The target is a bacterial 1-acyl-sn-glycerol-3-phosphate acyltransferase.

Target sequence: MDLKSAWLATRHWVPFSLRTMAYGTVSLTLGPLTPQRSASLWAMRRWCQASARALDMEIQTSGLENVPPGVFVYCSNHQSVLDILVLGAVLPGDFKWAAKRSLMKIPFLGWHLKLAGHVPVDRTVGSRAAVEAIARFEQVLRNGKPLLVFPEGTRSEDGVLRQFKNGGFYAAVRAGVPVVPVAIEGTHLLMKKGAIDMGDGTMRIVRVRVGAPIAVRPDGREGARVNDLRDRTHAAVIELLRSIGGRVEAPAGAAAASEPPAGGVQTEQAPG

Starting minibinder: EESFSEAARRALRVWDRIAERRGVDPDDLPYEELLDAVKEDYREGRGGEEAEEQLRIVLDFVEKYPQYLKQ

A model of the two together, with the target as the first chain:
Amino acid sequence: MDLKSAWLATRHWVPFSLRTMAYGTVSLTLGPLTPQRSASLWAMRRWCQASARALDMEIQTSGLENVPPGVFVYCSNHQSVLDILVLGAVLPGDFKWAAKRSLMKIPFLGWHLKLAGHVPVDRTVGSRAAVEAIARFEQVLRNGKPLLVFPEGTRSEDGVLRQFKNGGFYAAVRAGVPVVPVAIEGTHLLMKKGAIDMGDGTMRIVRVRVGAPIAVRPDGREGARVNDLRDRTHAAVIELLRSIGGRVEAPAGAAAASEPPAGGVQTEQAPG
Amino acid sequence: EESFSEAARRALRVWDRIAERRGVDPDDLPYEELLDAVKEDYREGRGGEEAEEQLRIVLDFVEKYPQYLKQ
Repeated sequence: MDLKSAWLATRHWVPFSLRTMAYGTVSLTLGPLTPQRSASLWAMRRWCQASARALDMEIQTSGLENVPPGVFVYCSNHQSVLDILVLGAVLPGDFKWAAKRSLMKIPFLGWHLKLAGHVPVDRTVGSRAAVEAIARFEQVLRNGKPLLVFPEGTRSEDGVLRQFKNGGFYAAVRAGVPVVPVAIEGTHLLMKKGAIDMGDGTMRIVRVRVGAPIAVRPDGREGARVNDLRDRTHAAVIELLRSIGGRVEAPAGAAAASEPPAGGVQTEQAPG
Repeated sequence: EESFSEAARRALRVWDRIAERRGVDPDDLPYEELLDAVKEDYREGRGGEEAEEQLRIVLDFVEKYPQYLKQ
């Protein structure tokens, strides 16, 4: 092991592993003993917060007062594997999200994700994957938990907002719950060649803004109500993203024609 | 009265069974091939009442929720 690799392991991966074991143990032992597994929520939030600080992130938030009581769907643009770490640190509620099934195998973290009711997925495209994801999303909402989706279906590595897929919006319409638009900006700058940029100790700004809830229209065919909700949510995320310094790309004809099938969601791996 | 998630669970069980028999990853089995497989099982009489039930589950799901199946 060269000196750079030893330094990175000692500075980042060893402390990350220790945090994961510690907070995972709290979640696994105290979660079942607390109402609605509130200790598991506390542990996950603290793990996200500590991990963001370890990566020298300064998370600047606005609009958190817009989050409604009850059951709803957060819809966020997606720039990085780090997005769920940031959103887990700052967004209110015991929300559930789609986690890559390989993450479910990681000791402590995966056991927490499974027992806390996060949605395991292996793929974000294909008809079976879409059906499974939407069914699990509906079940999360029926269980009284907020859902978080990244409706772009994949990460935008350059930070530019992509078009939205329908899967999460089907779940919101079927459950009759509002969508809360969220914009995140700055996490794409924390990545190099598909890997987390460990940084050089200087603070790195990430901005999160939450918009006003968007209600499902009560009338019309399901498909039209889904498309309407998706389009209104996309417009809201555009405005939120612009307000925090993000970039919005005008739709390209070739990019729109090659968009993956509806219903897919991108899974995220935790750092490390 | 039956929720989407309940109907989907039944269809997904058929999906998984057909994929296992064919030795493929269930997520790599498109719904068109699933539908063809349950129709073939029914037409050839494999499994009797089970084949008929699987065909009904898949046909009912495809008819009720086609928007979730399009790629």

Nothing here is measured in a lab: every structure and every effect on binding is a computed prediction.

Q: What happens to binding when the binder carries Trp15→Tyr and Tyr68→Trp?

A: Binding probably deteriorates sharply. Trp15, in the binder's first helix, ordinarily rests against target Ser127 and Arg128. Tyr68, in its tail, lies on target Ile134 and Tyr170 and hydrogen-bonds to Arg174 and Glu222. The variant has no reliable pose, so we cannot tell which swap hurts. The starting design remains the current lead.

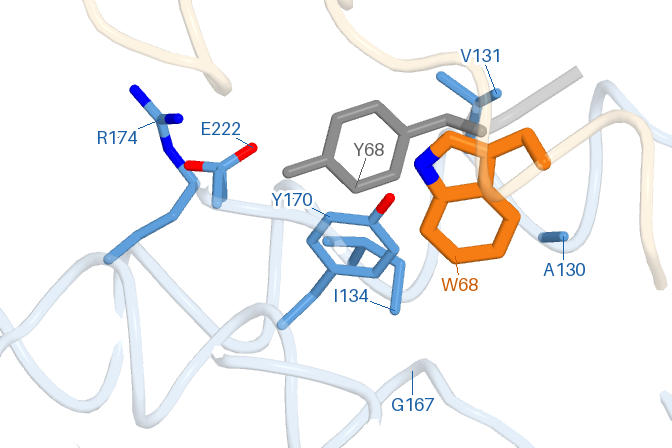
Tyr68→Trp near target Ile134, Tyr170, Arg174 and Glu222, with the old side chain gray, the new one orange and target residues blue. These views use one predicted model apiece and draw its polar contacts as dashes; the discussion ignores those that don't recur across predictions.

Q: Quick check on Leu12→Arg, Asp16→Asn, Phe61→Ile and Gln71→Ala: gain, loss, or wash?

A: A large predicted loss. In the current lead, Leu12 and Phe61 both touch target Val131, Asp16 forms a salt bridge with target Arg128, and Gln71 hardly participates. No convincing complex emerges. Putting a positive charge near Arg128 while removing its acidic partner could be responsible, but neither mutation is tested alone.

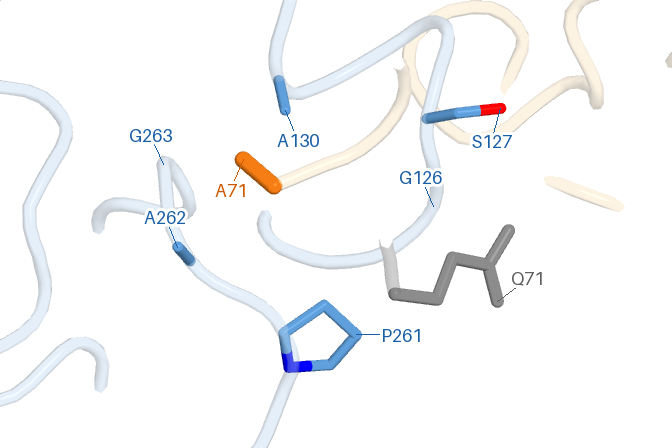
Gln71→Ala overlaid on the earlier pose, near target Gly126, Ser127 and Ala130.

Q: Suppose we introduce Gln71→Leu. What happens to binding?

A: Predicted binding stays put. At the binder's very end, glutamine only grazes target Gly126, whereas leucine settles against Ala130 and Gly263. A flexible terminus may gain little from such contacts, and we keep Gln71.

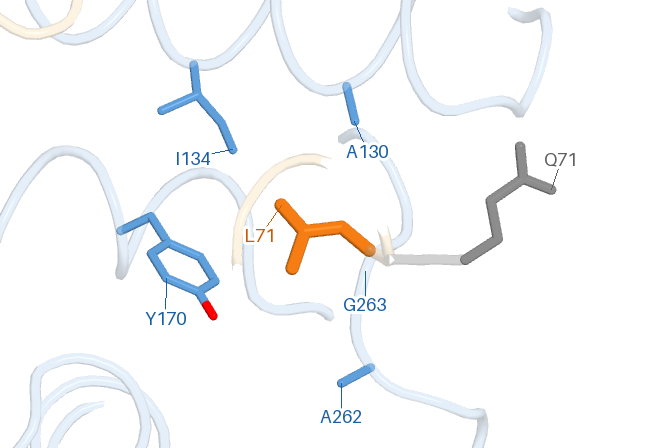
Gln71→Leu near target Ala130 and Gly263, with the old binder overlaid on the new pose.

Q: Is the Asp27→Tyr variant likely to gain or lose affinity?

A: It is predicted to gain. Asp27, in the loop after the binder's first helix, pairs with target Arg128 but sits near the negative Asp122 and Glu132. Tyrosine hydrogen-bonds to all three and lies against Arg123 and Ala129, while binder Asp25 gains a salt bridge to target Arg123. A neutral, polar ring seems to suit this patch of mixed charges, offering surface without repulsion. This becomes the current lead.

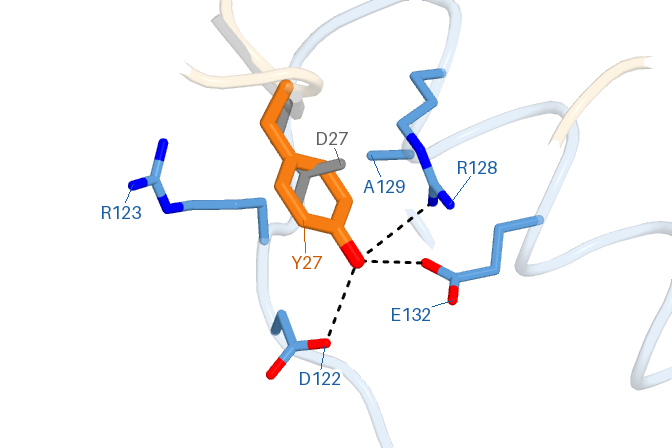
Asp27→Tyr among target Asp122, Arg123, Arg128, Ala129 and Glu132.

Q: How does binding respond when the binder carries Ser3→Thr?

A: Binding probably stays level. Near the start of the binder, either small hydroxyl side chain leans on target Arg142. The extra methyl group finds no new partner, and Ser3 stays.

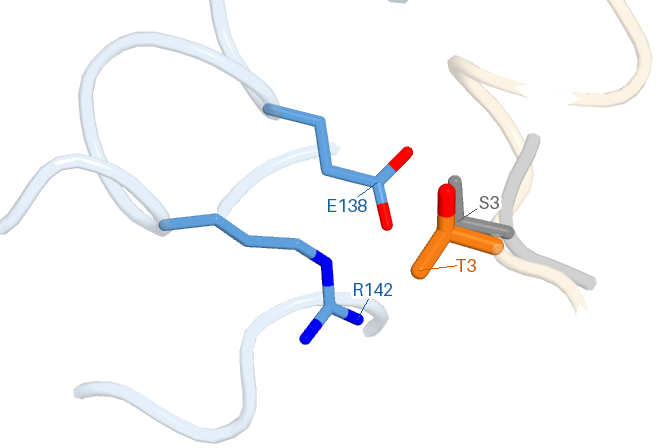
Ser3→Thr beside target Glu138 and Arg142.

Q: Gln67→Trp: gain, loss, or wash?

A: A predicted wash. In the current lead, this tail glutamine has no consistent partner. Tryptophan reaches target Tyr170 and Gly223, and binder Ser5 trades hydrogen-bond partners, but the added ring surface brings no clear benefit. The mutation is dropped.

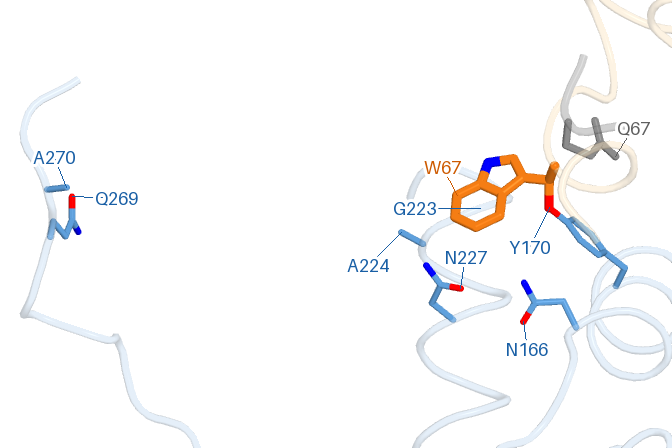
Gln67→Trp near target Tyr170 and Gly223.

Q: If we introduce Trp15→Gln and Tyr65→Met, where does binding go?

A: Predicted binding decreases. Trp15 spans target Ser127, Arg128 and Val131, while glutamine reaches only Arg128, albeit with a hydrogen bond. In the tail, Met65 barely meets the target Arg174 that Tyr65 leaned on. The binder shifts, and its Tyr27 loses hydrogen bonds to target Asp122 and Arg128. Both rings may help seat the binder, and we keep both.

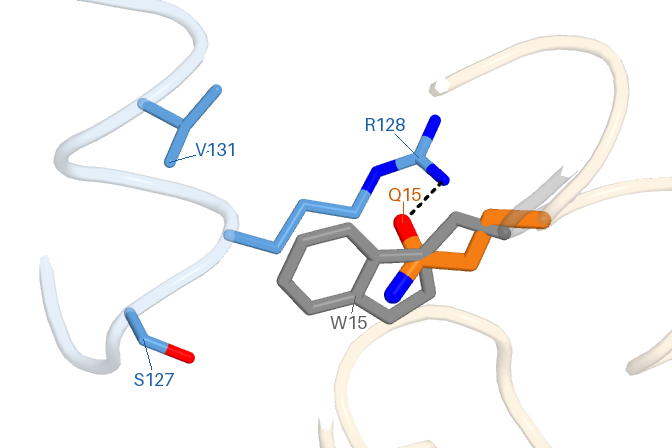
Trp15→Gln beside target Ser127, Arg128 and Val131.

Q: Should we expect more or less affinity from Phe4→Leu, Tyr27→Asn, Lys64→Arg and Gln71→Met?

A: Much less, by prediction. Phe4, in the first helix, covers target Val131, Ile134, Ala135 and Arg174; of these, leucine keeps only Arg174. Asn27 reduces the tyrosine's network to a hydrogen bond with target Arg128. Position 64 has no steady partner either way, and Met71 finds target Ile134, Asn166 and Tyr170. Losing the aromatic rings plausibly outweighs that addition, and the current lead stands.

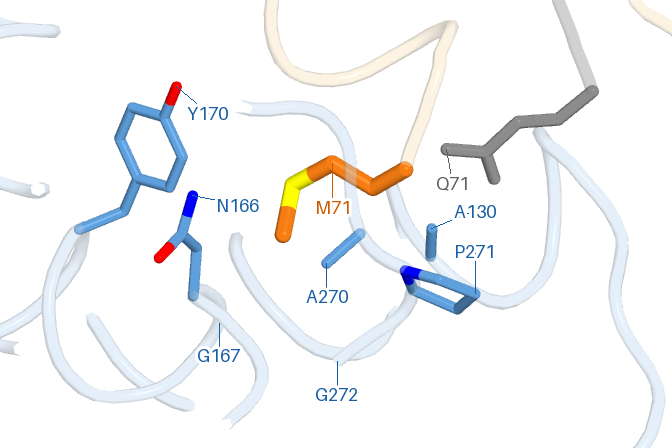
Gln71→Met near target Asn166 and Tyr170, with the old binder overlaid on the new pose.

Q: What becomes of binding with Ser5→Ala and Gln67→Glu?

A: Binding probably improves. Ala5 gives up serine's hydrogen bond to target Gln139 but keeps the contact with Ala135 and the backbone hydrogen bond to Glu138. Where Gln67 was unengaged, glutamate lies against target Tyr170 and forms a salt bridge with Arg221. Charge pairing is an appealing explanation, though helix-friendly alanine may contribute too. Both mutations enter the current lead.

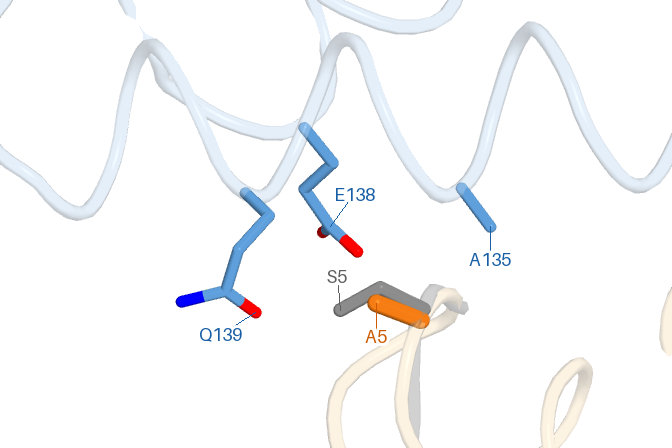
Ser5→Ala beside target Ala135, Glu138 and Gln139.

Q: Gain, loss, or wash for Ser3→Thr with Tyr27→Asp?

A: A predicted loss. Thr3 rests on target Arg142, which Ser3 only brushed. Asp27 recovers its salt bridge to target Arg128 but again faces Asp122 and Glu132, and binder Asp25 parts from target Arg123. Since threonine alone made little difference earlier and tyrosine alone helped, position 27 is the likely cause. Neither mutation is kept.

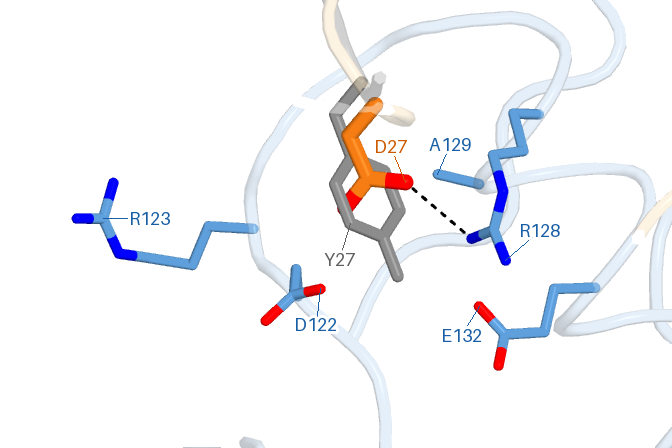
Tyr27→Asp among target Asp122, Arg123, Arg128 and Glu132.

Q: Say we introduce Ala8→Tyr and Asp25→Tyr. What does binding do?

A: Predicted binding falls steeply. Ala8, on the first helix, just reaches target Val131 and Ala135, and loop residue Asp25 pairs with target Arg123. With no dependable pose for the variant, crowding at position 8 and a missing salt bridge at 25 are only possibilities. The current lead is unchanged.

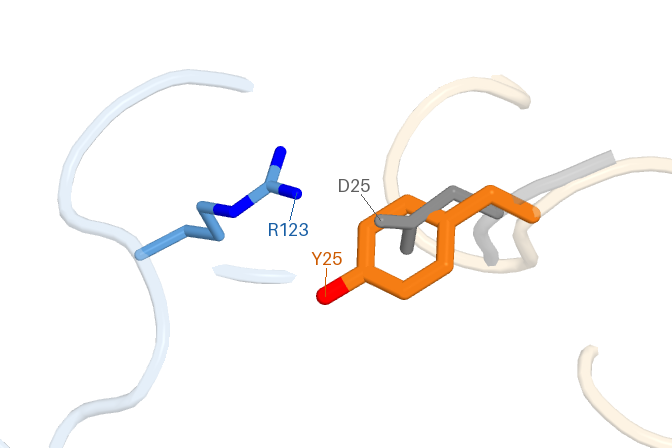
Asp25→Tyr overlaid on the earlier pose, beside target Arg123.

Q: Is affinity likely to rise or fall with Asp25→Met and Gln71→Arg?

A: It is predicted to fall a long way. Met25 forfeits the salt bridge to target Arg123, and nearby binder Tyr27 loses its hydrogen bonds to target Asp122 and Arg128. Gln71 now lies along target Ala130, Ile134 and Tyr170 and hydrogen-bonds to the backbone of Asn166 and Gly167, whereas arginine merely skims Gly126. Either loss could matter, and we discard the pair.

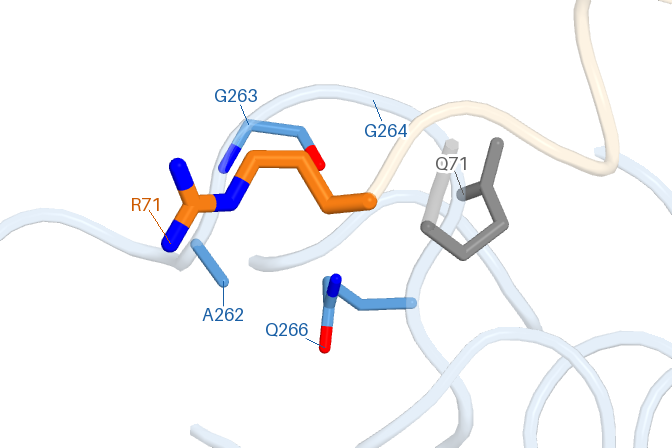
Gln71→Arg near target Ala262 and Gly263, with the old binder overlaid on the new pose.

Q: What happens to binding with Pro26→Arg and Gln71→Arg?

A: Binding probably holds level. Arg26 presses on target Arg128, which proline scarcely reached, at the price of like-charge proximity. Arg71 again gives up the glutamine's contacts. That points to Asp25→Met as the damaging mutation in the previous variant, unless Arg26 compensates here. We stay with the current lead.

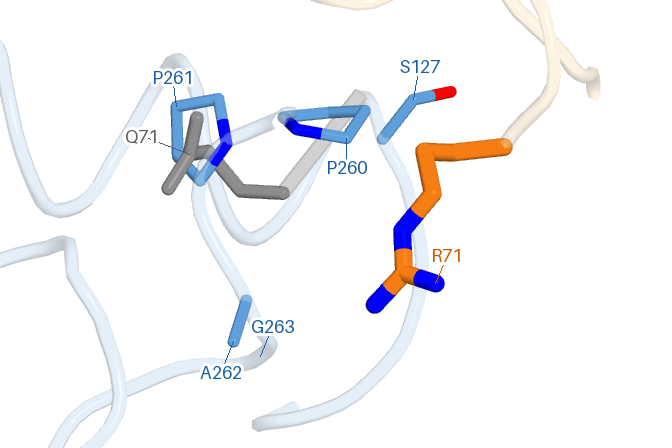
Gln71→Arg near target Ser127 and Ala262, with the old binder overlaid on the new pose.

Q: How about Leu12→Ile, Asp16→Ala, Tyr27→Arg and Glu67→Ser: gain, loss, or wash?

A: A heavy predicted loss. Binder Leu12, Asp16 and Tyr27 normally all engage target Arg128, while Glu67 pairs with target Arg221. This variant removes both acids and puts a positive charge near Arg128, which may explain why no credible pose is found. The individual costs are unknown, and nothing carries forward.

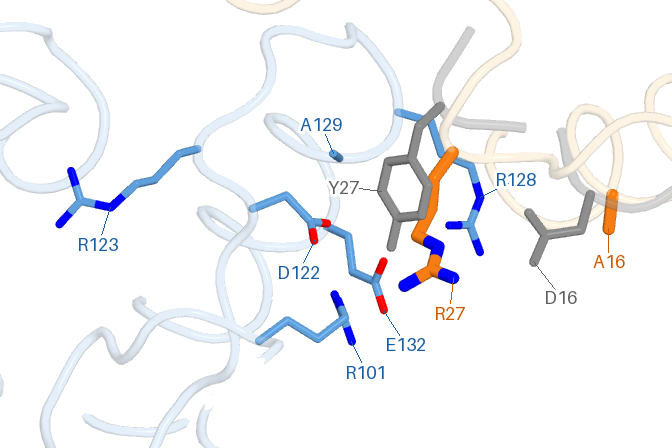
Tyr27→Arg and Asp16→Ala around target Asp122, Arg123, Arg128 and Glu132.

Q: Suppose we make Glu2→Asp, Leu12→Gln, Tyr27→Gln and Pro30→Phe. What happens to binding?

A: Predicted binding drops sharply. Binder Glu2 and Pro30 only brush target Arg174 and Ser127, respectively. Leu12, by contrast, nestles against target Arg128, Val131 and Glu132, and Tyr27 holds its polar network. These better-connected positions are the natural suspects, but the variant yields no trustworthy pose to examine. We keep the current lead.

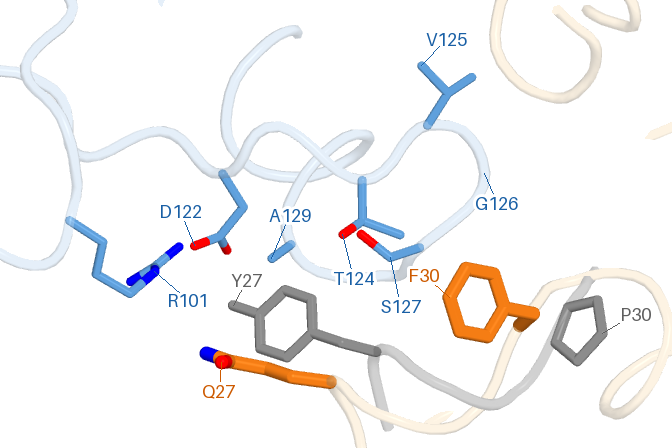
Tyr27→Gln and Pro30→Phe near target Asp122, Ser127 and Ala129.

Q: Is a variant with Arg9→Phe, Pro30→Ser, Tyr31→Leu and Lys39→Arg likely to gain or lose affinity?

A: A gain is predicted. On the first helix, Arg9 hardly reaches target Gln139, whereas phenylalanine lies across Ala135, Arg136 and Gln139. Leu31, in the second helix, stops leaning on target Ser127 but retains the backbone hydrogen bond. Position 30 stays marginal and 39 unengaged, while binder Glu67 picks up a salt bridge to target Arg174. Phe9 is the most plausible contributor, adding surface and removing a positive charge near Arg136, but it is not tested alone. All four join the current lead.

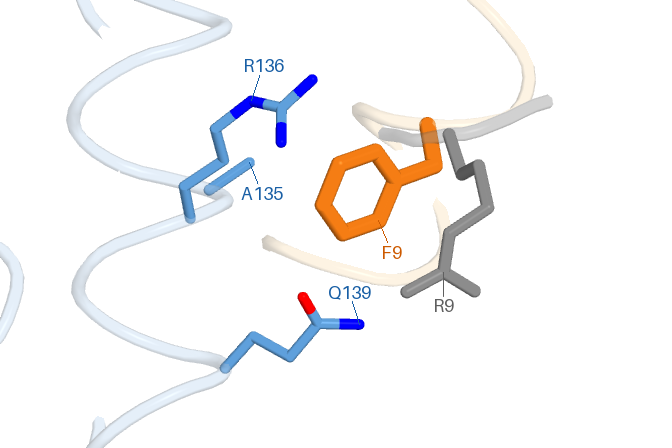
Arg9→Phe beside target Ala135, Arg136 and Gln139.

Q: How does binding change when the binder carries Glu67→Trp?

A: Binding probably deteriorates. Glu67 pairs with target Arg174, despite the nearby negative Glu222. Tryptophan finds no lasting partner, and binder Tyr68 also loses its hydrogen bond to Arg174. Tryptophan made little difference when it replaced an unengaged glutamine, so the cost here likely comes from losing the acid. Glu67 stays.

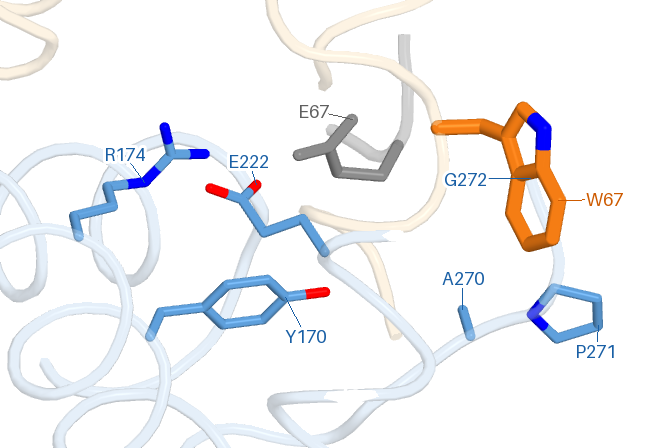
Glu67→Trp near target Tyr170, Arg174 and Glu222.

The best design is therefore the current lead, with Ser5→Ala, Arg9→Phe, Asp27→Tyr, Pro30→Ser, Tyr31→Leu, Lys39→Arg and Gln67→Glu. It is predicted to bind far better than the starting design, with a confidently modelled interface.

Final sequence: EESFAEAAFRALRVWDRIAERRGVDPYDLSLEELLDAVREDYREGRGGEEAEEQLRIVLDFVEKYPEYLKQ

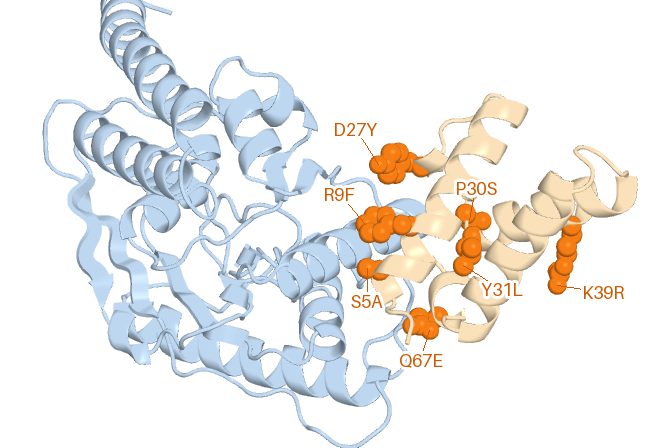
The final complex, with the target pale blue, the binder pale orange and side chains that differ from the start as orange spheres.

So what does this target want? The predictions favor aromatic and hydrophobic side chains along the target helix running from Ser127 to Arg142. Binder Phe4, Leu12, Trp15, Phe61 and Tyr68 gather around target Val131, and Phe9 extends the coverage to Arg136 and Gln139. These positions only ever change alongside others, so their individual worth is inferred.

The clearest preference is at binder position 27, where neutral tyrosine outperforms aspartate against the target's mixed charges. Acids appear useful where they meet target arginines: Asp16 at Arg128, Glu67 at Arg174, and probably Asp25, although its bridge to Arg123 is not a steady feature of the final model.

The predictions argue against stripping those acids, trading the central rings for smaller side chains, or making Leu12 polar, and they suggest caution about bulk at position 8. Extra hydrophobic contact at positions 67 and 71 brings no predicted gain by itself.